# Side-chain substitutions in a minibinder for an SRPBCC family protein

The surface this binder covers is a patch of helices and loops where aromatic and aliphatic side chains lie among charged groups and exposed backbone. It belongs to an SRPBCC family protein from Gammaproteobacteria, and the binder is a 67-residue minibinder with two helices. All structures and outcomes here come from computation, and no affinity has been measured.

Target sequence: MPSKQPTTERSRRHFEREQRIRAAPAAVFPLLCPVREYDWIPEWECRLVYTKSGIAESGCIFQTDREADDGIDTWVISRHEPNRAIAFVRVNKLRVMLYEIELEPLGEDASRLTWRQTVTALDERGDRHVDALREEDFAQTVAKLEALLNDYLG

Starting binder: MSKEEILDEEYKEIMNNFKKIFKSLDKLEPFLDGKERIKVYEITKSLSKGRRIAMKIYKKIRKELQQ

Predicted complex (target, then binder):
């Protein structure tokens, strides 16, 4: 008899894109923060729920309420490695998103950022949402953020 | 200069001044504790809201000048 080990039947998508930012990691990394995103993302709005340091840190919690996200997202910073990496767990009623940004120096005055996003549906409505996610839309979002970072830092 | 060119130049200057304020506030970070950083967060949130309003005003005026 074949062994059938159910894992999950929910939709799940993986996306990855790179950016080139015209600043060293030490200048870029502090901007990847719910407090600092007000500096460089014009439409950024969040509700800060918990931070001990007053800025991004492991265990920091904040919320966003964007029309495109179909309700309130809760974000938890799950990894915070200064100048090297930051990761988030981002949750709403439809899906859980694992979101990671890694930074590598490109010489003295530039960085390569790698944005990774893994999205897993929580129910049938989430399945339809996740199945509709397109790699092209993720690429466009990452490119927009690249332009905003380079404009701010430039 | 046309009215559009004057508007665009002043708008760019306004946006650059917002950036300068944000960068100046960032330079205060080493002098702040967590409670003070939360107050700076409230400042940056308010400034970003003001910037968003300025962007909407610019877009409205720019559209009206093109008619």
């Amino acid at each position: 008899m074949p062994s059938k080990q159910p894992t999950t039947e929910r939709s799940r998508r993986h996306f990855e894109r790179e950016q080139r930012i015209r600043a060293a990691p030490a200048a870029v990394f502090p901007l990847l923060c719910p407090v600092r995103e007000y500096d460089w993302i014009p439409e950024w709005e969040c509700r800060l729920v918990y931070t001990k340091s007053g800025i991004a840190e492991s265990g920091c919690i904040f919320q966003t309420d964007r029309e495109a996200d179909d309700g309130i997202d809760t974000w938890v910073i799950s990894r915070h490695e200064p100048n090297r990496a930051i990761a988030f767990v981002r949750v709403n009623k439809l899906r859980v998103m694992l979101y990671e940004i890694e930074l590598e120096p490109l010489g003295e005055d530039a960085s390569r950022l790698t944005w990774r996003q893994t999205v897993t549906a929580l129910d049938e409505r989430g399945d339809r949402h996740v199945d509709a996610l397109r790699e092209e839309d993720f690429a466009q979002t990452v490119a927009k953020l690249e332009a905003l970072l380079n404009d701010y830092l430039g | 200069m046309s009215k559009e060119e004057i508007l665009d130049e002043e708008y760019k200057e306004i946006m650059n001044n917002f950036k300068k304020i944000f960068k100046s506030l960032d330079k205060l970070e080493p002098f702040l504790d967590g409670k003070e950083r939360i107050k700076v967060y409230e400042i940056t949130k308010s400034l970003s809201k003001g910037r968003r309003i300025a962007m909407k005003i610019y877009k409205k005026i720019r559209k009206e000048l093109q008619q």

Substitutions are always in the binder. Each design is compared with its parent, the best design so far. Because several residues change together, explanations are inferences.

## K19→R/R37→Y/T44→Y/R52→K

What happens when two tyrosines enter helix 2 and two basic residues switch type?

Result: Predicted affinity decreases sharply, and no reliable pose emerges. In the parent, K19 hydrogen-bonds to the backbone of target D151, R37 to that of target S53, and R52 to those of target P42 and W44. Disturbing all three may remove too much, while Y44 adds bulk near target Y38.

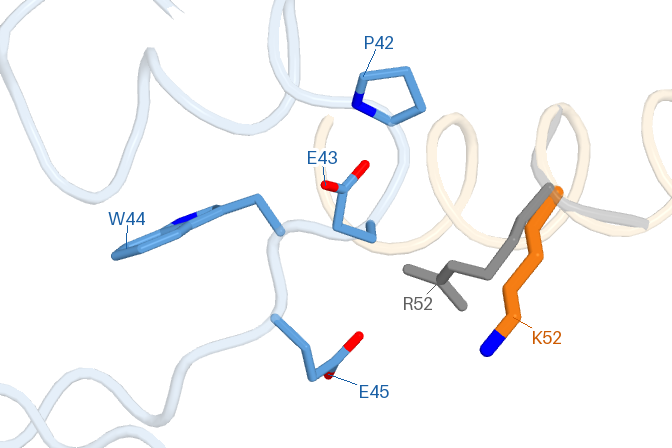
R52→K overlaid on the parent's pose near target P42, E43, W44 and E45, with the old side chain gray, the new orange and the target blue. Throughout, dashed lines are the polar contacts of just the one model drawn; the discussion ignores those that don't recur across predictions.

## F22→A/Y41→V/T44→M/K45→L

Can alanine and other nonpolar side chains serve around target Y38?

Result: This is expected to reduce affinity greatly, leaving the binder's placement uncertain. The parent's F22, Y41 and K45 all rest against target Y38, and K45 forms a salt bridge with target E45. Shorter replacements probably leave that ring poorly covered.

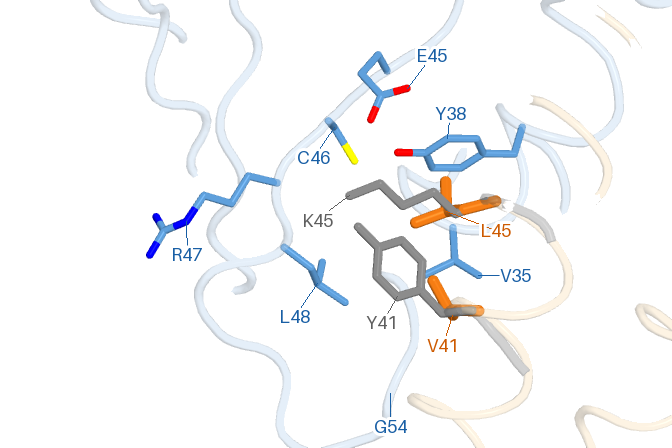
Y41→V/K45→L overlaid on the parent's pose near target V35, Y38 and E45.

## T44→I/S46→R/G50→A/R52→K

How do four substitutions along helix 2 fare?

Result: They are predicted to be damaging. I44 packs against target Y38, which threonine only grazes, and positions 46 and 50 stay clear of the target. K52 lies against target P42 and E43 but lacks arginine's backbone hydrogen bonds and salt bridge to target E45. Binder F22 and K23 also lose contacts, so the losses plausibly outweigh the new packing.

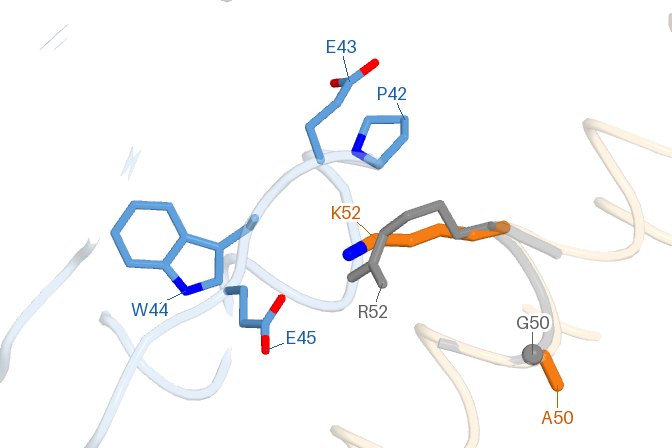
R52→K/G50→A with target P42, E43, W44 and E45.

## K23→S/S48→E/R51→L

What if two positive charges go and a negative one arrives?

Result: A large drop in affinity is predicted, with no dependable model of the complex. Leucine cannot reproduce R51's hydrogen bonds to the backbone of target Y38 and D39, and serine probably falls short of target Y152, which K23 reaches. E48 would also bring an acid near target D39.

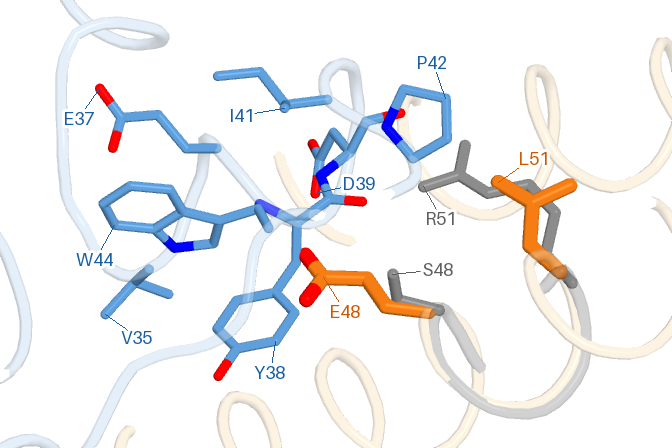
S48→E/R51→L overlaid on the parent's pose near target Y38, D39 and P42.

## F22→W/K45→A/R51→I

Does a larger ring in helix 1 suit two nonpolar replacements in helix 2?

Result: The combination is predicted to be severely damaging, and its docking is unresolved. Tryptophan may crowd the space F22 fills among target Y38, D39 and Y152. A45 cannot form a salt bridge, nor can I51's side chain donate hydrogen bonds.

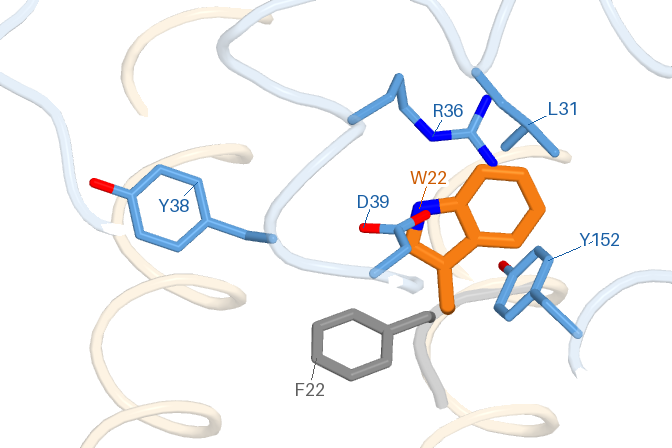
F22→W overlaid on the parent's pose near target Y38, D39 and Y152.

## K19→N/D26→H/R51→K/Q66→S

What comes of exchanging four polar residues for other polar ones?

Result: The exchange is expected to enhance affinity, and this design becomes the parent. H26 trades aspartate's salt bridge with target R36 for hydrogen bonds to both R36 and D39, a likely benefit of a ring that can donate and accept. K51 keeps the backbone bond to target D39, N19 still touches target Y152, and S66 lies off the interface. The gain comes despite losses, including binder K45's salt bridge and Y41's hydrogen bond.

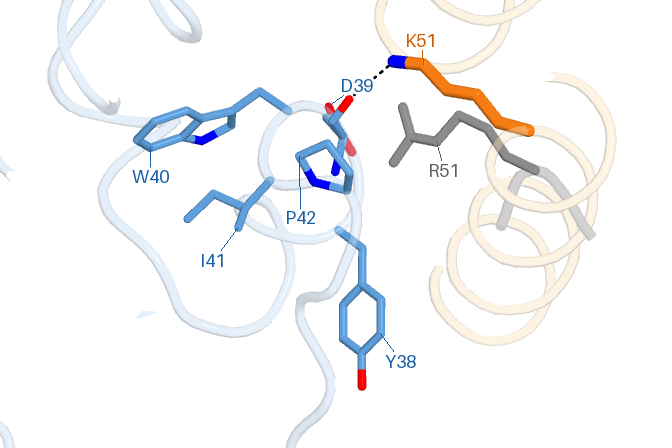
R51→K with target Y38, D39, W40, I41 and P42.

## H26→S/R37→Y/S48→D

How does the new parent respond to serine, tyrosine and aspartate at three hydrogen-bonding positions?

Result: Predicted affinity falls steeply, and no convincing pose remains. Serine is probably too short to link target R36 and D39 as H26 does. The backbone bonds from R37 to target S53 and from S48 to target Y38 are also at risk, particularly as aspartate is normally no donor.

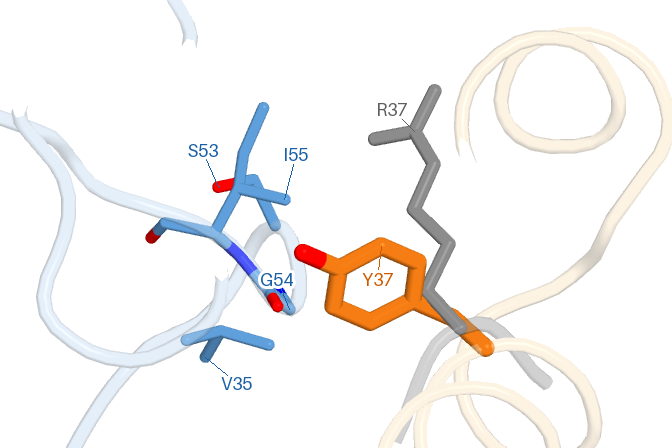
R37→Y overlaid on the parent's pose near target V35, S53, G54 and I55.

## Y41→E/K45→Q/R52→Y

What does a more negative helix 2 do?

Result: It is expected to reduce affinity greatly, with no trustworthy placement. Glutamate would put a charge where Y41 meets the nonpolar target V35 and I55. The other substitutions alter K45's packing on target Y38 and remove the arginine bonded to target P42's backbone.

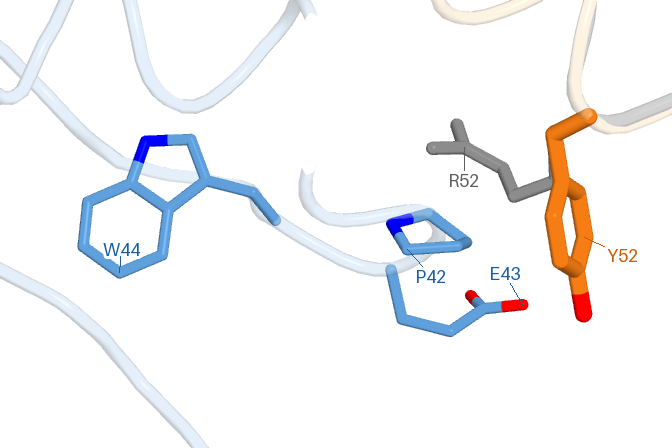
R52→Y overlaid on the parent's pose near target P42, E43 and W44.

## F22→L/I38→N/S48→L/R52→W

Can leucine and tryptophan go in while an isoleucine turns polar?

Result: The set is predicted to be highly damaging, and the binder finds no settled position. Leucine lacks the hydroxyl S48 offers to target Y38's backbone, and tryptophan may fit poorly beside target P42. Packing also stands to change where F22 meets target Y152 and binder I38 meets target G54.

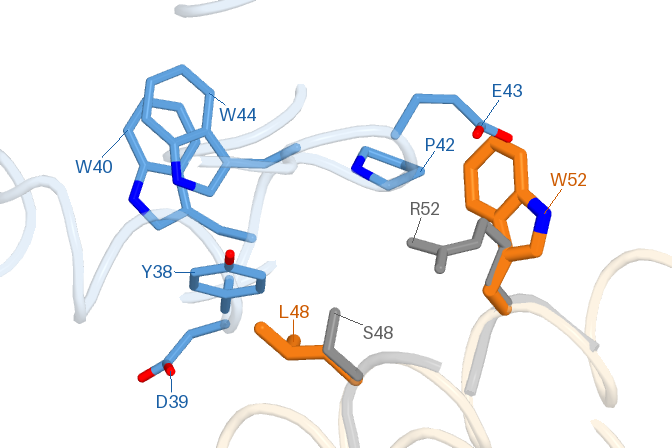
R52→W/S48→L overlaid on the parent's pose near target Y38, D39, P42 and E43.

## F22→N/K23→Y/E29→T/R52→Y

What if phenylalanine gives way to an amide and tyrosines appear elsewhere?

Result: Predicted affinity decreases markedly, without a credible pose. Binder F22 and K23 both lean on target Y152, so changing them together may loosen helix 1, while helix 2 loses R52. E29 only brushes the target and seems a less likely cause.

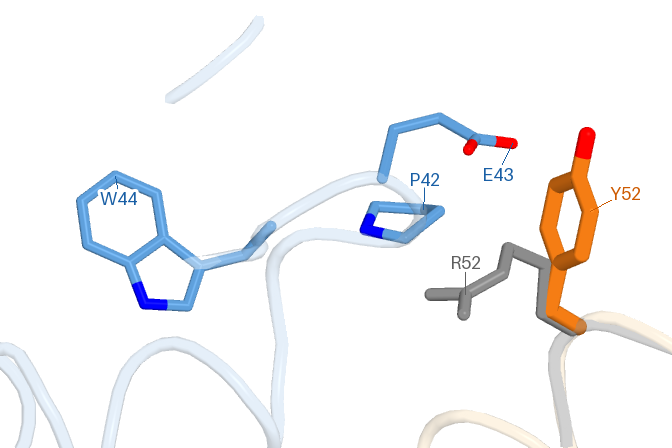
R52→Y overlaid on the parent's pose near target P42, E43 and W44.

## Y41→H/K45→Y/K49→L

How do histidine, tyrosine and leucine work along one face of helix 2?

Result: They are expected to reduce affinity substantially, and the arrangement is uncertain. Histidine is a more polar partner for target V35 and I55, and a rigid tyrosine may not lie along target Y38 as K45 does. Removing two lysines could also weaken attraction to this acidic region.

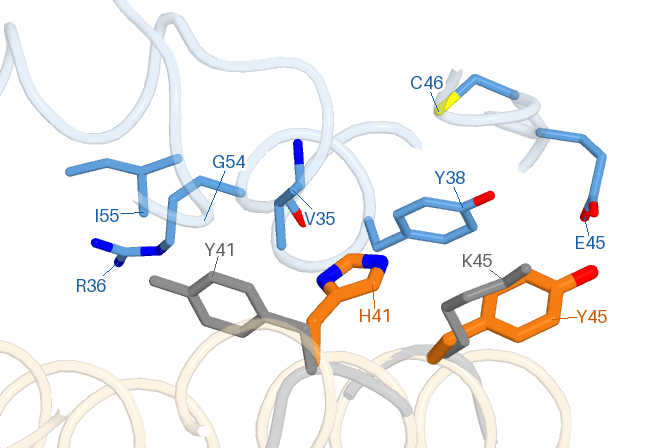
Y41→H/K45→Y overlaid on the parent's pose near target V35, Y38 and I55.

## N19→Y/E29→L/G34→D/R37→D

What follows from a more hydrophobic helix 1 and two aspartates in helix 2?

Result: Predicted affinity decreases, and the binder adopts a different pose. Position 19 moves from target Y152 to V35, R36 and I55, while L29 settles on target L48, V49 and Y50. D37 pairs with target R47 in place of arginine's bond to target S53. These new contacts apparently do not repay the ones abandoned.

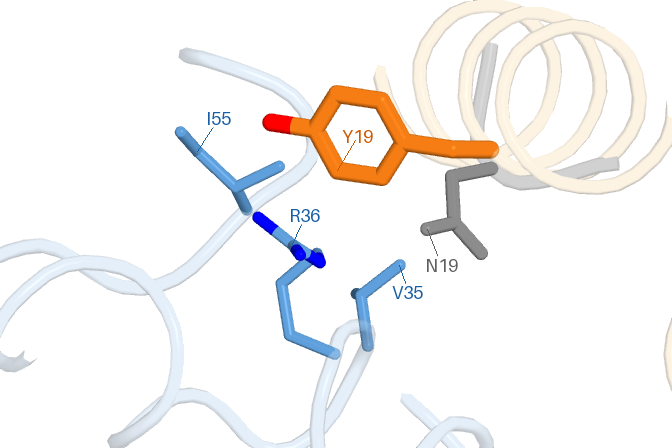
N19→Y with target V35, R36 and I55, the parent overlaid on the new pose.

## N16→K/E29→N/Y41→L

Can leucine stand in for tyrosine, alongside two polar changes in helix 1?

Result: This is predicted to be advantageous, and all three substitutions carry forward. The parent's Y41 contacts target V35 and I55, whereas L41 nestles against target V35, Y38 and L48, a nonpolar cluster that plausibly suits it. K16 makes no lasting contact and N29 only skims target I55, though both make the binder more positive and may contribute.

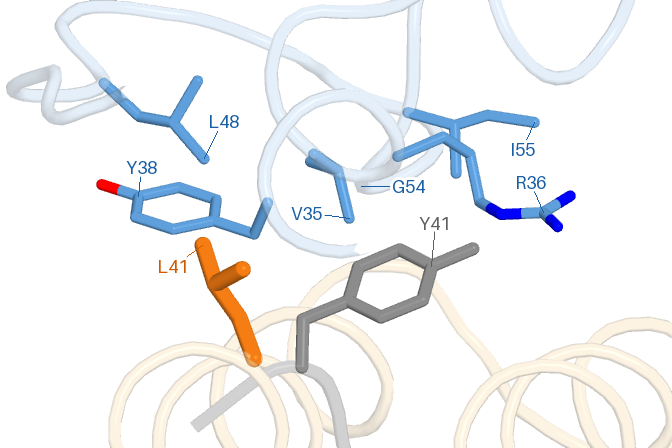
Y41→L with target V35, Y38, L48 and I55.

## K23→N/G34→D/K45→H

What happens when two lysines are replaced and a glycine becomes acidic?

Result: A major loss of affinity is expected, and no pose is well supported. Asparagine may not reach target Y152 as K23 does, and histidine may not reproduce K45's packing on target Y38. D34 adds bulk and charge beside the target's K52–G54 loop.

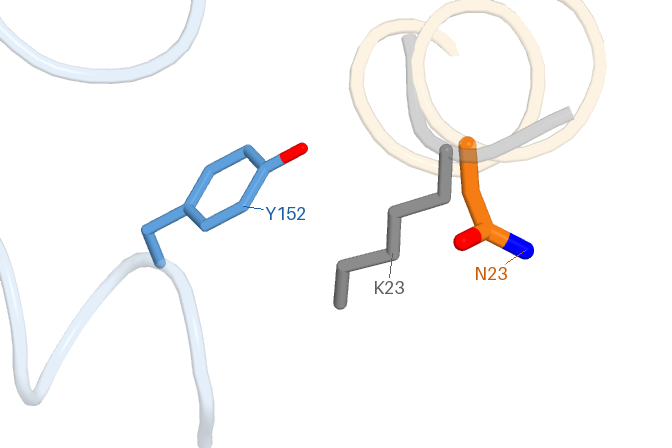
K23→N overlaid on the parent's pose near target Y152.

## N19→W/K23→Y/G34→W/S48→V

Is there room for three aromatic side chains and a valine?

Result: Predicted affinity plunges, with no reliable docking. Two large rings could crowd target Y152, and W34 could collide with the loop around target S53. Valine also removes S48's hydrogen bond to target Y38.

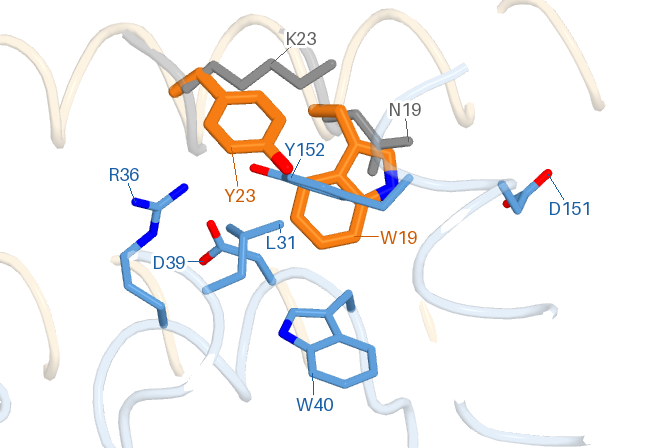
N19→W/K23→Y overlaid on the parent's pose near target R36, D151 and Y152.

## I6→K/K23→E/T44→I

What does a charge reversal do when joined by a lysine and an isoleucine?

Result: Predicted affinity increases, making this the new parent. K23 bonds to target Y152's backbone, while E23 hydrogen-bonds to Y152 and adds a salt bridge with target R36, a natural partner for glutamate. I44 packs against target Y38, and K6 stays off the interface. Binder N29 and R37 gain backbone bonds to target S53 and K52 respectively, although F22 and L41 lose some packing. T44→I also appears in an earlier, less favorable design, so its own effect is unclear.

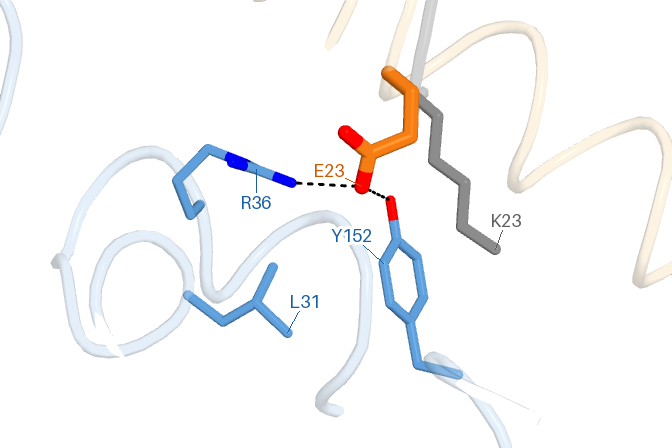
K23→E with target L31, R36 and Y152.

## F22→H/E23→Y/R52→T/M55→Y

How do three new rings and a threonine fare?

Result: They are predicted to be very damaging, leaving the pose undetermined. The salt bridges from E23 to target R36 and from R52 to target E43 can no longer form. F22's packing on target D39 and M55's on target P42 may suffer too.

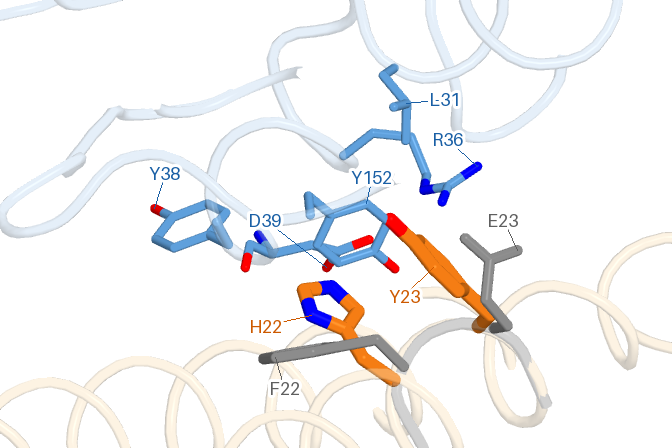
E23→Y/F22→H overlaid on the parent's pose near target R36, D39 and Y152.

## What does this target want from a binder?

The best design combines K19→N/D26→H/R51→K/Q66→S, N16→K/E29→N/Y41→L and I6→K/K23→E/T44→I. Its predicted affinity is far above that of the starting binder, and its interface is modelled with confidence.

Final binder: MSKEEKLDEEYKEIMKNFNKIFESLHKLNPFLDGKERIKVLEIIKSLSKGKRIAMKIYKKIRKELSQ

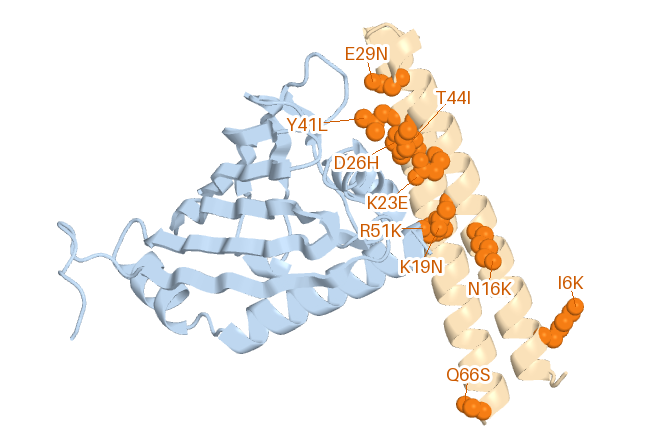
The final complex, with the target pale blue, the binder pale orange and substituted side chains as orange spheres.

On helix 1, the predictions favor phenylalanine at 22 against target D39, glutamate at 23 for target R36 and Y152, and histidine at 26 linking target R36 and D39.

On helix 2, they favor surrounding target Y38 with aliphatic L41 and I44, the long chain of K45 and the small hydroxyl-bearing S48. R37 and K51, like N29 on helix 1, supply hydrogen bonds to exposed target backbone. Binder R52 and K56 pair with target E43, and M55 covers target P42.

The predictions argue against adding large rings at binder positions 19, 23, 37 and 52, enlarging S48, putting nonpolar residues at 51, or replacing F22, K45 or R52. Each of these changes comes with others, so the warnings apply most firmly to the combinations tried.